# Side-chain changes in a nanobody against a streptococcal DUF2812 protein

The nanobody covered a largely helical surface of a DUF2812 domain-containing protein from Streptococcus, with a short stretch of strand and several loop residues completing the site. Charged and hydrophobic side chains were interspersed across it. None of these binders was made or assayed, and all structures and binding effects were computed.

Target sequence: MIKFKLFFKSTEKEEEWIDKVQKSGYAFTGINSFLPAFYYFKRDKEKDKMSIKMDFKKYMSKDDYANYITLFEDSGWKHISGSRWGGLHYFQKIKPETSSEIFSDQESKSAMAMSYYKYTCEHAFFSLFYFFLLIRTTSITIFDPKSWYLTQGLWEMQGKIFWLAFLFETPFALLRILPMFYFLISGIYYITRAVKPKEIIN

Starting nanobody: EVQLLESGGGEVQPGGSLRLSCAASGFTISSYNMHWYRQAPGKQREWVSTILRSGTTLYAESVKGRFTISRDNAKNTLYLQMSSLRAEDTAVYYCARLSYEGSSLFVWGQGTLVTVKP

Folding the sequences together gives this model.
Amino acid sequence: MIKFKLFFKSTEKEEEWIDKVQKSGYAFTGINSFLPAFYYFKRDKEKDKMSIKMDFKKYMSKDDYANYITLFEDSGWKHISGSRWGGLHYFQKIKPETSSEIFSDQESKSAMAMSYYKYTCEHAFFSLFYFFLLIRTTSITIFDPKSWYLTQGLWEMQGKIFWLAFLFETPFALLRILPMFYFLISGIYYITRAVKPKEIIN
Amino acid sequence: EVQLLESGGGEVQPGGSLRLSCAASGFTISSYNMHWYRQAPGKQREWVSTILRSGTTLYAESVKGRFTISRDNAKNTLYLQMSSLRAEDTAVYYCARLSYEGSSLFVWGQGTLVTVKP
Repeated sequence: MIKFKLFFKSTEKEEEWIDKVQKSGYAFTGINSFLPAFYYFKRDKEKDKMSIKMDFKKYMSKDDYANYITLFEDSGWKHISGSRWGGLHYFQKIKPETSSEIFSDQESKSAMAMSYYKYTCEHAFFSLFYFFLLIRTTSITIFDPKSWYLTQGLWEMQGKIFWLAFLFETPFALLRILPMFYFLISGIYYITRAVKPKEIIN
Repeated sequence: EVQLLESGGGEVQPGGSLRLSCAASGFTISSYNMHWYRQAPGKQREWVSTILRSGTTLYAESVKGRFTISRDNAKNTLYLQMSSLRAEDTAVYYCARLSYEGSSLFVWGQGTLVTVKP
């Protein structure tokens, strides 16, 4: 089962939502690497009490990533989803008695939240910057599908000749528009995630 | 600033015991989860043990029942008591703390060599 979800106000709210879906008889199996608003679940009626915890890390070397995964997995937290190239990492308890304390104290959680906010702001900015750059430097627009095609006279062709030319170029036209869709969708996604954390109250 | 300094390594016979020490400076050891890692020659660094802020201890299966992690908050020092040592325990031992403020995932010490000779 695939669930789409945007507009989380915090990583804690995302954890709570995943736990709620798991309590309805599903197990969280991962998140899409390119569109991390798509959450993958499979049916598992027994697993409604195994909580998910999230951590954010920037880029990690292969060795740091291995050390990171081993630390959490041997501490009783199975790595469900995440990339060493940076982003959110999702861990699930292996046993009910496993301590969640290995995930940071309040000061470390605030530092993680601020780091994630800066990361999402940077990605939102650069995604939208490149989207507008593509609009400014090409004649191709998302809102005019005819602009995706380069075959001269294509839209004046009739009958079978039109369909042969159209279908032949369509894979190439889609490849030309994909970067614009990617940067626009990615920019919108990161804007929805770029929620400034509230100040720490002692 | 933040530094970790390991000591107490050396040579020991199989079945012997050693106690490793890690002196921390620049932070209070009791405010963080603290870890021991080891790296055998030609192998990747592997996790050995963790002591959580609460004092709860965790161990890798390969060392469970033989190693004991502890800390002395007054001396700001982390310990690893190793007993029933085996040849496969030969490695450079590192203490570590996770970091969220830099480009590095861990704050590492310099390491201390433990050699188990037959």

Numbering is sequential along each chain, not by an antibody scheme. Each round changed the best nanobody so far, the incumbent, within its binding loops (CDRs).

## Isoleucine in place of Leu52, arginine in place of Tyr100

Leu52 in CDR2 lay against target Glu101 and Ile102. Tyr100 in CDR3 hydrogen-bonded to target Asp55 and nestled among Lys57, Ser108, Ala111 and Met112. The calculation strongly disfavored the pair of changes. No reliable binding mode emerged; arginine may have been repelled by target Lys57, but this round could not apportion blame.

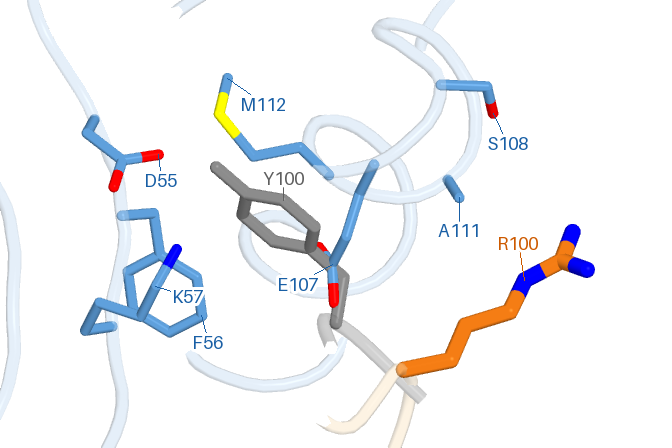
Arginine (orange) in place of Tyr100 (gray), with target residues (blue) including Asp55, Lys57 and Met112. Only one of the repeated predictions is pictured each time, with dashes for its possible hydrogen bonds; the text counts only contacts that most of the models share.

## Serine in place of Thr56

Thr56 in CDR2 had no consistent target contact. Serine was predicted to be helpful and entered the incumbent. It only grazed target Glu101, but binder Asn33 and Trp108 gained packing against target Asp105 and Asn67, respectively. Removing a methyl group perhaps let the nanobody settle differently.

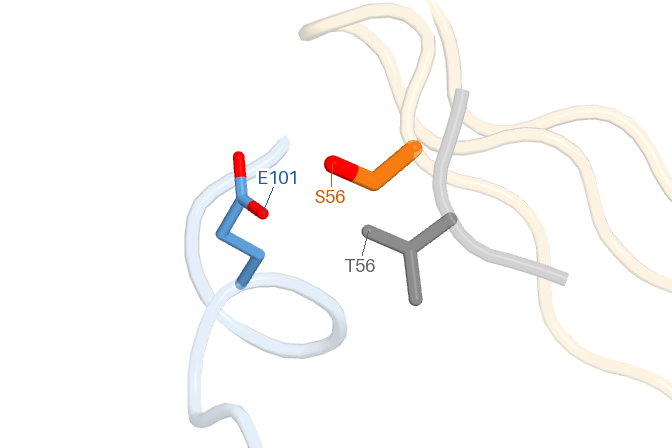
Serine in place of Thr56, with target Glu101.

## Tyrosine in place of Asn33

Asn33 in CDR1 hydrogen-bonded to the backbone of target Ile102 and held target Asp105 through packing and its own backbone. Tyrosine was predicted to be very harmful. The complex became uncertain, plausibly because the ring could not fit where the small amide had.

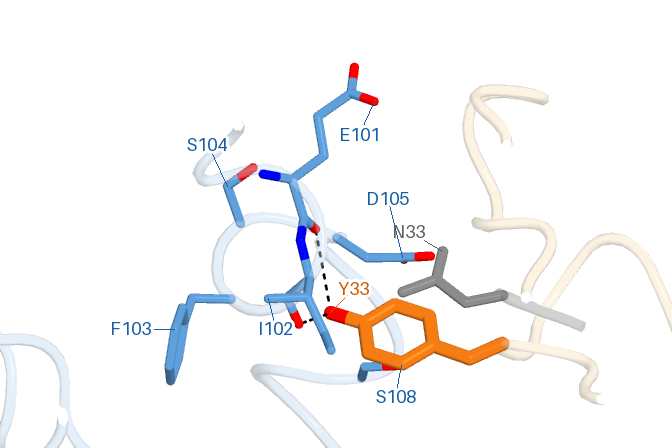
Tyrosine in place of Asn33, with target Glu101, Ile102 and Asp105.

## Phenylalanine in place of Thr50

Thr50 in CDR2 brushed target Leu71. The calculation disfavored phenylalanine. Its ring reached target Leu71, Ser75 and Ile102, but binder Tyr32 left target Glu107, and binder Asn33 lost its bond to Ile102. The added bulk seemingly displaced CDR1.

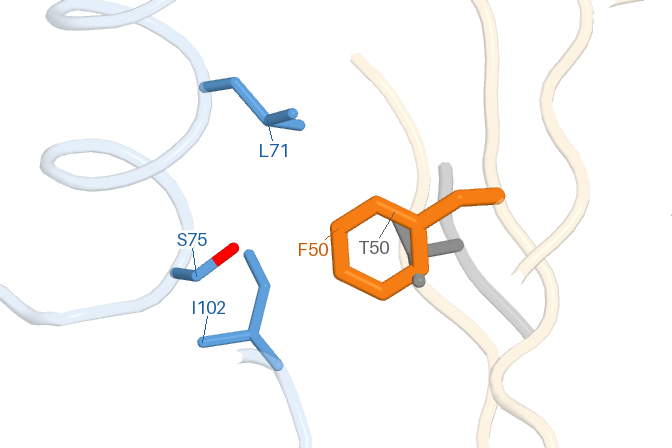
Phenylalanine in place of Thr50, with target Leu71, Ser75 and Ile102.

## Proline in place of Asn33

The incumbent's Asn33 used both side chain and backbone to bond with target Ile102 and Asp105. Proline was heavily disfavored, and the calculation found no dependable placement. Proline cannot donate hydrogen bonds and restricts loop shape, and either may have mattered.

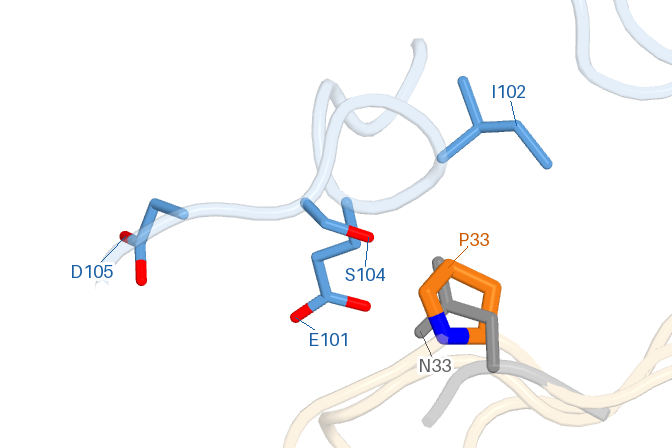
Proline in place of Asn33, with target Ile102 and Asp105.

## Tryptophan in place of Glu101

The binder's own Glu101, in CDR3, made no lasting target contact. Tryptophan there was predicted to do great harm. The binding mode was unresolved, so contacts offered no explanation; a large ring may have disturbed the loop.

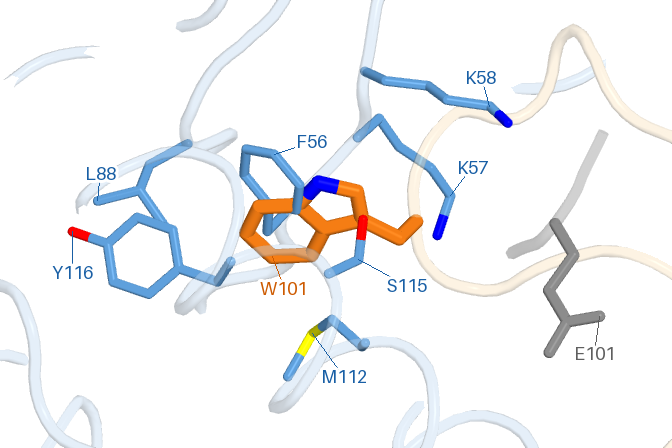
Tryptophan in place of binder Glu101, overlaid on the earlier pose, with target Lys57, Lys58 and Met112.

## Asparagine in place of Leu58

Leu58 in CDR2 lightly touched target Ser75. Asparagine was disfavored by the calculation. It found no steady partner, and binder Tyr100 lost a hydrogen bond to target Lys57, suggesting that leucine helped position the nanobody.

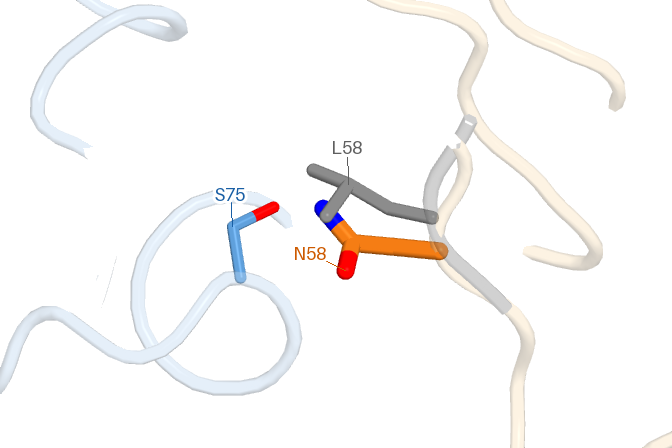
Asparagine in place of Leu58, with target Ser75.

## Aspartate in place of Glu101

This round shortened binder Glu101, still without a regular target partner, while preserving its charge. The calculation favored aspartate, which was carried forward. The contacts did not explain why: aspartate made no steady ones, and some elsewhere disappeared, including the bond from binder Tyr100 to target Asp55.

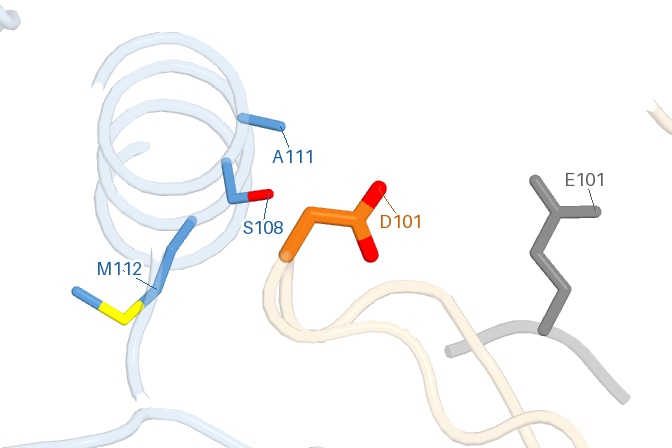
Aspartate in place of binder Glu101, the old binder overlaid on the new pose, with target Ser108, Ala111 and Met112.

## Glutamate in place of Leu58

Leu58 now skimmed target Ser75 and Ile102. Glutamate was predicted to be severely harmful. No convincing complex formed in the model, perhaps because a carboxylate was ill suited to the neighborhood of target Asp74 and Ile102.

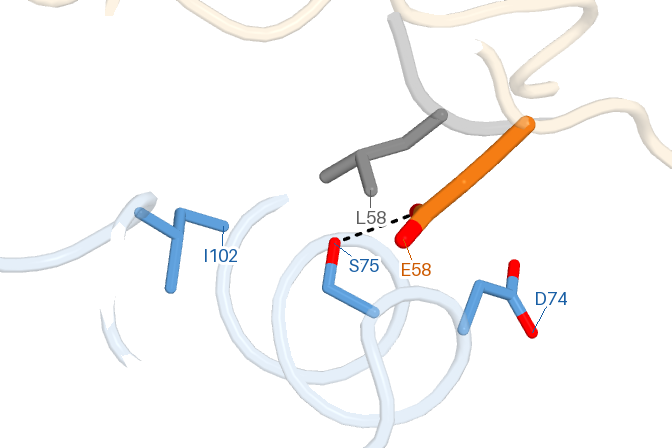
Glutamate in place of Leu58, with target Asp74, Ser75 and Ile102.

## Histidines in place of Ser103 and Phe106

In CDR3, Ser103 lacked a stable contact, whereas Phe106 rested on target Asp64, Asn67 and Tyr68. Together the histidines were strongly disfavored by the calculation. The nanobody's position became doubtful. Losing phenylalanine's packing was a plausible cause, though neither change was tried alone.

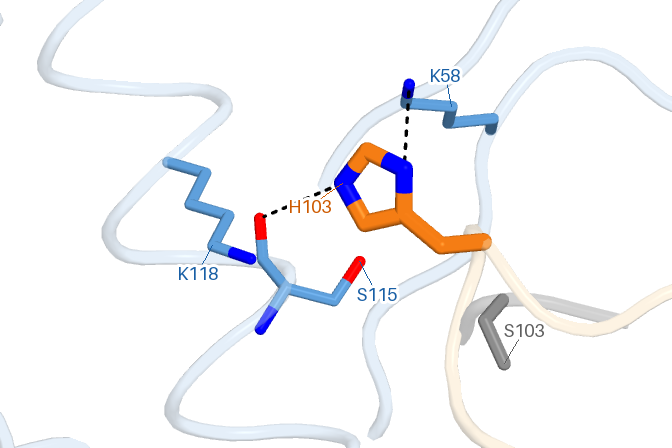
Histidine in place of Ser103, with target Lys58, Ser115 and Lys118.

## Asparagine in place of Leu52, lysine in place of Ser56

Leu52 covered target Glu101 and Ile102, while Ser56 just reached the same glutamate. The predicted harm was large. No trustworthy arrangement remained; lost hydrophobic packing, crowding by lysine, or both could have been responsible.

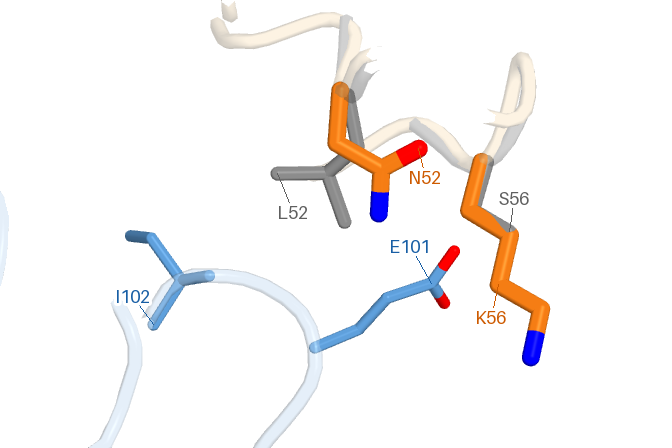
Asparagine in place of Leu52 and lysine in place of Ser56, overlaid on the earlier pose, with target Glu101 and Ile102.

## Tyrosine in place of Leu58

Leu58 still made glancing contact with target Ser75 and Ile102. The calculation weighed heavily against tyrosine. The ring only brushed target Ser75 and Ser99, while binder Trp47 and Trp108 lost packing against target Ser75 and Asn67, respectively. With asparagine and glutamate also disfavored, the position apparently preferred an aliphatic side chain.

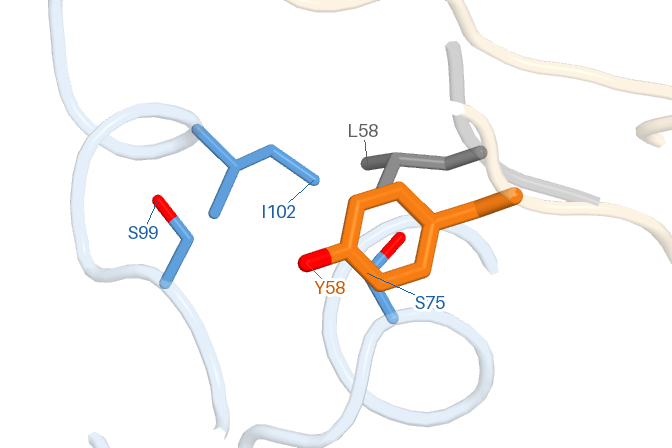
Tyrosine in place of Leu58, with target Ser75, Ser99 and Ile102.

## Serine in place of Arg53, alanine in place of Leu105

Arg53 in CDR2 leaned on target Asp105, and Leu105 in CDR3 had by now no persistent contact. Predicted to be helpful, the pair joined the incumbent. Ser53 scarcely met Asp105, but Ala105 packed against target Lys57, Met60 and Asp64, its backbone hydrogen-bonding to Lys57 and Asp64. Binder Tyr100 regained its bond to target Asp55. Alanine may have allowed a closer approach, although its contribution was not isolated.

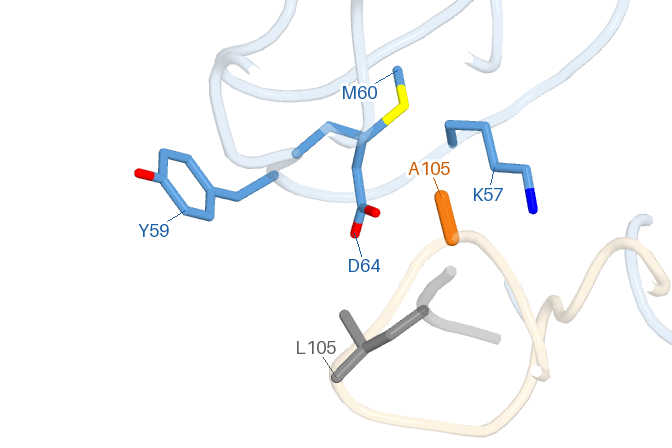
Alanine in place of Leu105, with target Lys57, Met60 and Asp64.

## Isoleucine in place of Leu52

Leu52 still sat against target Glu101 and Ile102. Isoleucine was predicted to be harmless but no better, so the incumbent stayed. It kept both contacts, as its similar size and hydrophobicity would suggest. This implicated arginine in the first round's result, albeit in a different background.

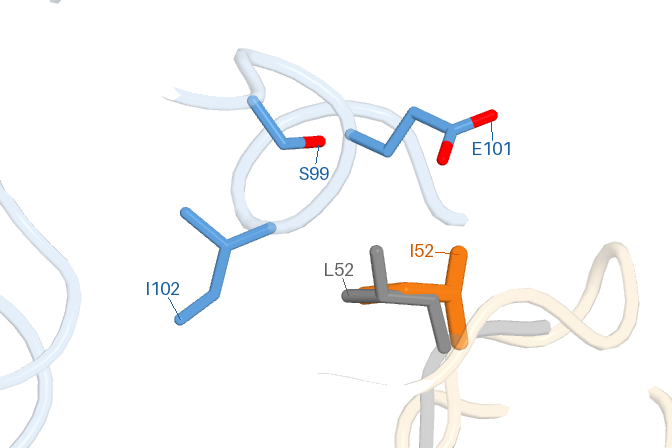
Isoleucine in place of Leu52, with target Ser99, Glu101 and Ile102.

## Glutamate in place of Leu52, proline in place of Ala105

Leu52 contacted target Glu101 and Ile102, and Ala105 engaged target Lys57, Met60 and Asp64. This combination was sharply disfavored, and the calculation could not place it reliably. Glutamate may have repelled target Glu101, while proline removed a backbone hydrogen-bond donor; either might have sufficed.

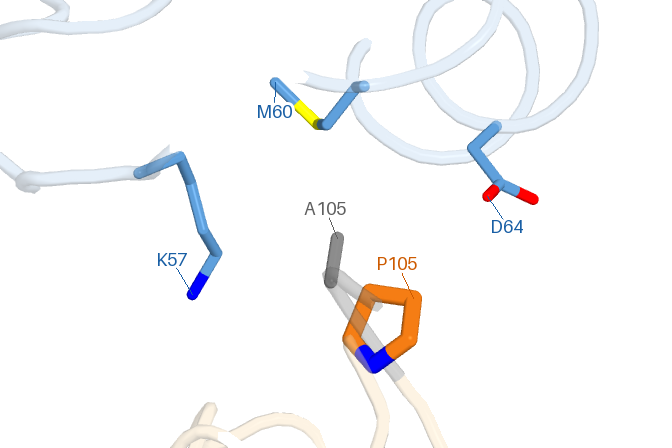
Proline in place of Ala105, with target Lys57, Met60 and Asp64.

## Lysine in place of Leu52, aspartate in place of Tyr100

Leu52 adjoined target Glu101 and Ile102, while Tyr100 had its original partners plus a backbone bond to target Ser115. The changes were predicted to be highly harmful. No well-defined complex resulted, probably because charged groups replaced packing surfaces, though the two effects were inseparable.

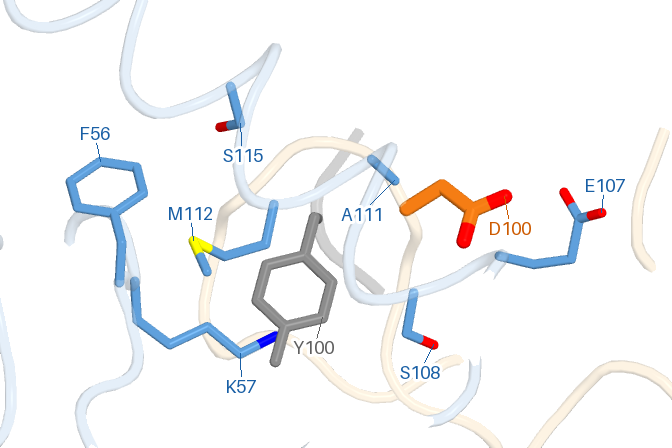
Aspartate in place of Tyr100, overlaid on the earlier pose, with target Lys57, Ala111 and Met112.

## Lysine in place of Asn33

Asn33 bonded to the backbones of target Glu101 and Ile102 and also held target Asp105. The calculation disfavored lysine. It kept the Ile102 bond and added one to target Ser108, but lost those to Glu101 and Asp105. As with tyrosine and proline, asparagine's hydrogen-bonding geometry seemed hard to replace.

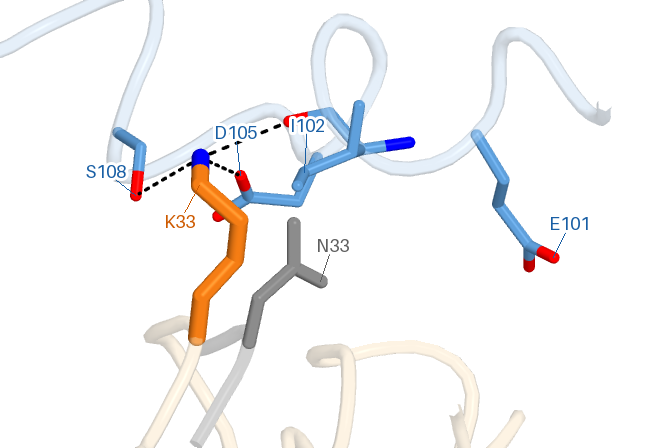
Lysine in place of Asn33, with target Glu101, Ile102, Asp105 and Ser108.

## The resulting design and the target's preferences

The best design carried serine in place of both Arg53 and Thr56, aspartate in place of Glu101, and alanine in place of Leu105. It was strongly favored over the start, with a confidently predicted interface.

Final sequence: EVQLLESGGGEVQPGGSLRLSCAASGFTISSYNMHWYRQAPGKQREWVSTILSSGSTLYAESVKGRFTISRDNAKNTLYLQMSSLRAEDTAVYYCARLSYDGSSAFVWGQGTLVTVKP

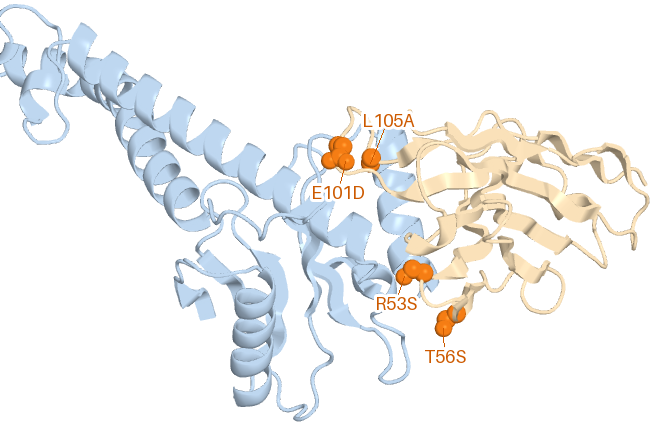
The final complex, target pale blue and binder pale orange, with changed side chains as orange spheres.

The predictions favored a binder whose His35, Tyr37, Trp47, Leu98, Phe106 and Trp108 laid a largely aromatic surface over the target helix bearing Asn67, Tyr68 and Leu71, although most of these were never varied. Binder Tyr100 supplied a ring for target Ala111 and Met112 and a hydrogen bond for Asp55. Target Glu101 and Ile102 were best served by asparagine at binder position 33 and leucine or isoleucine at 52.

Elsewhere on the binder, the calculation preferred leucine at 58, aspartate at 101, and small residues at 50, 56 and, jointly, 53 and 105. It disfavored aromatic rings at 33, 50, 58 and 101, proline or lysine at 33, polar replacements at 58, and every pair that put a charge at 52 or 100.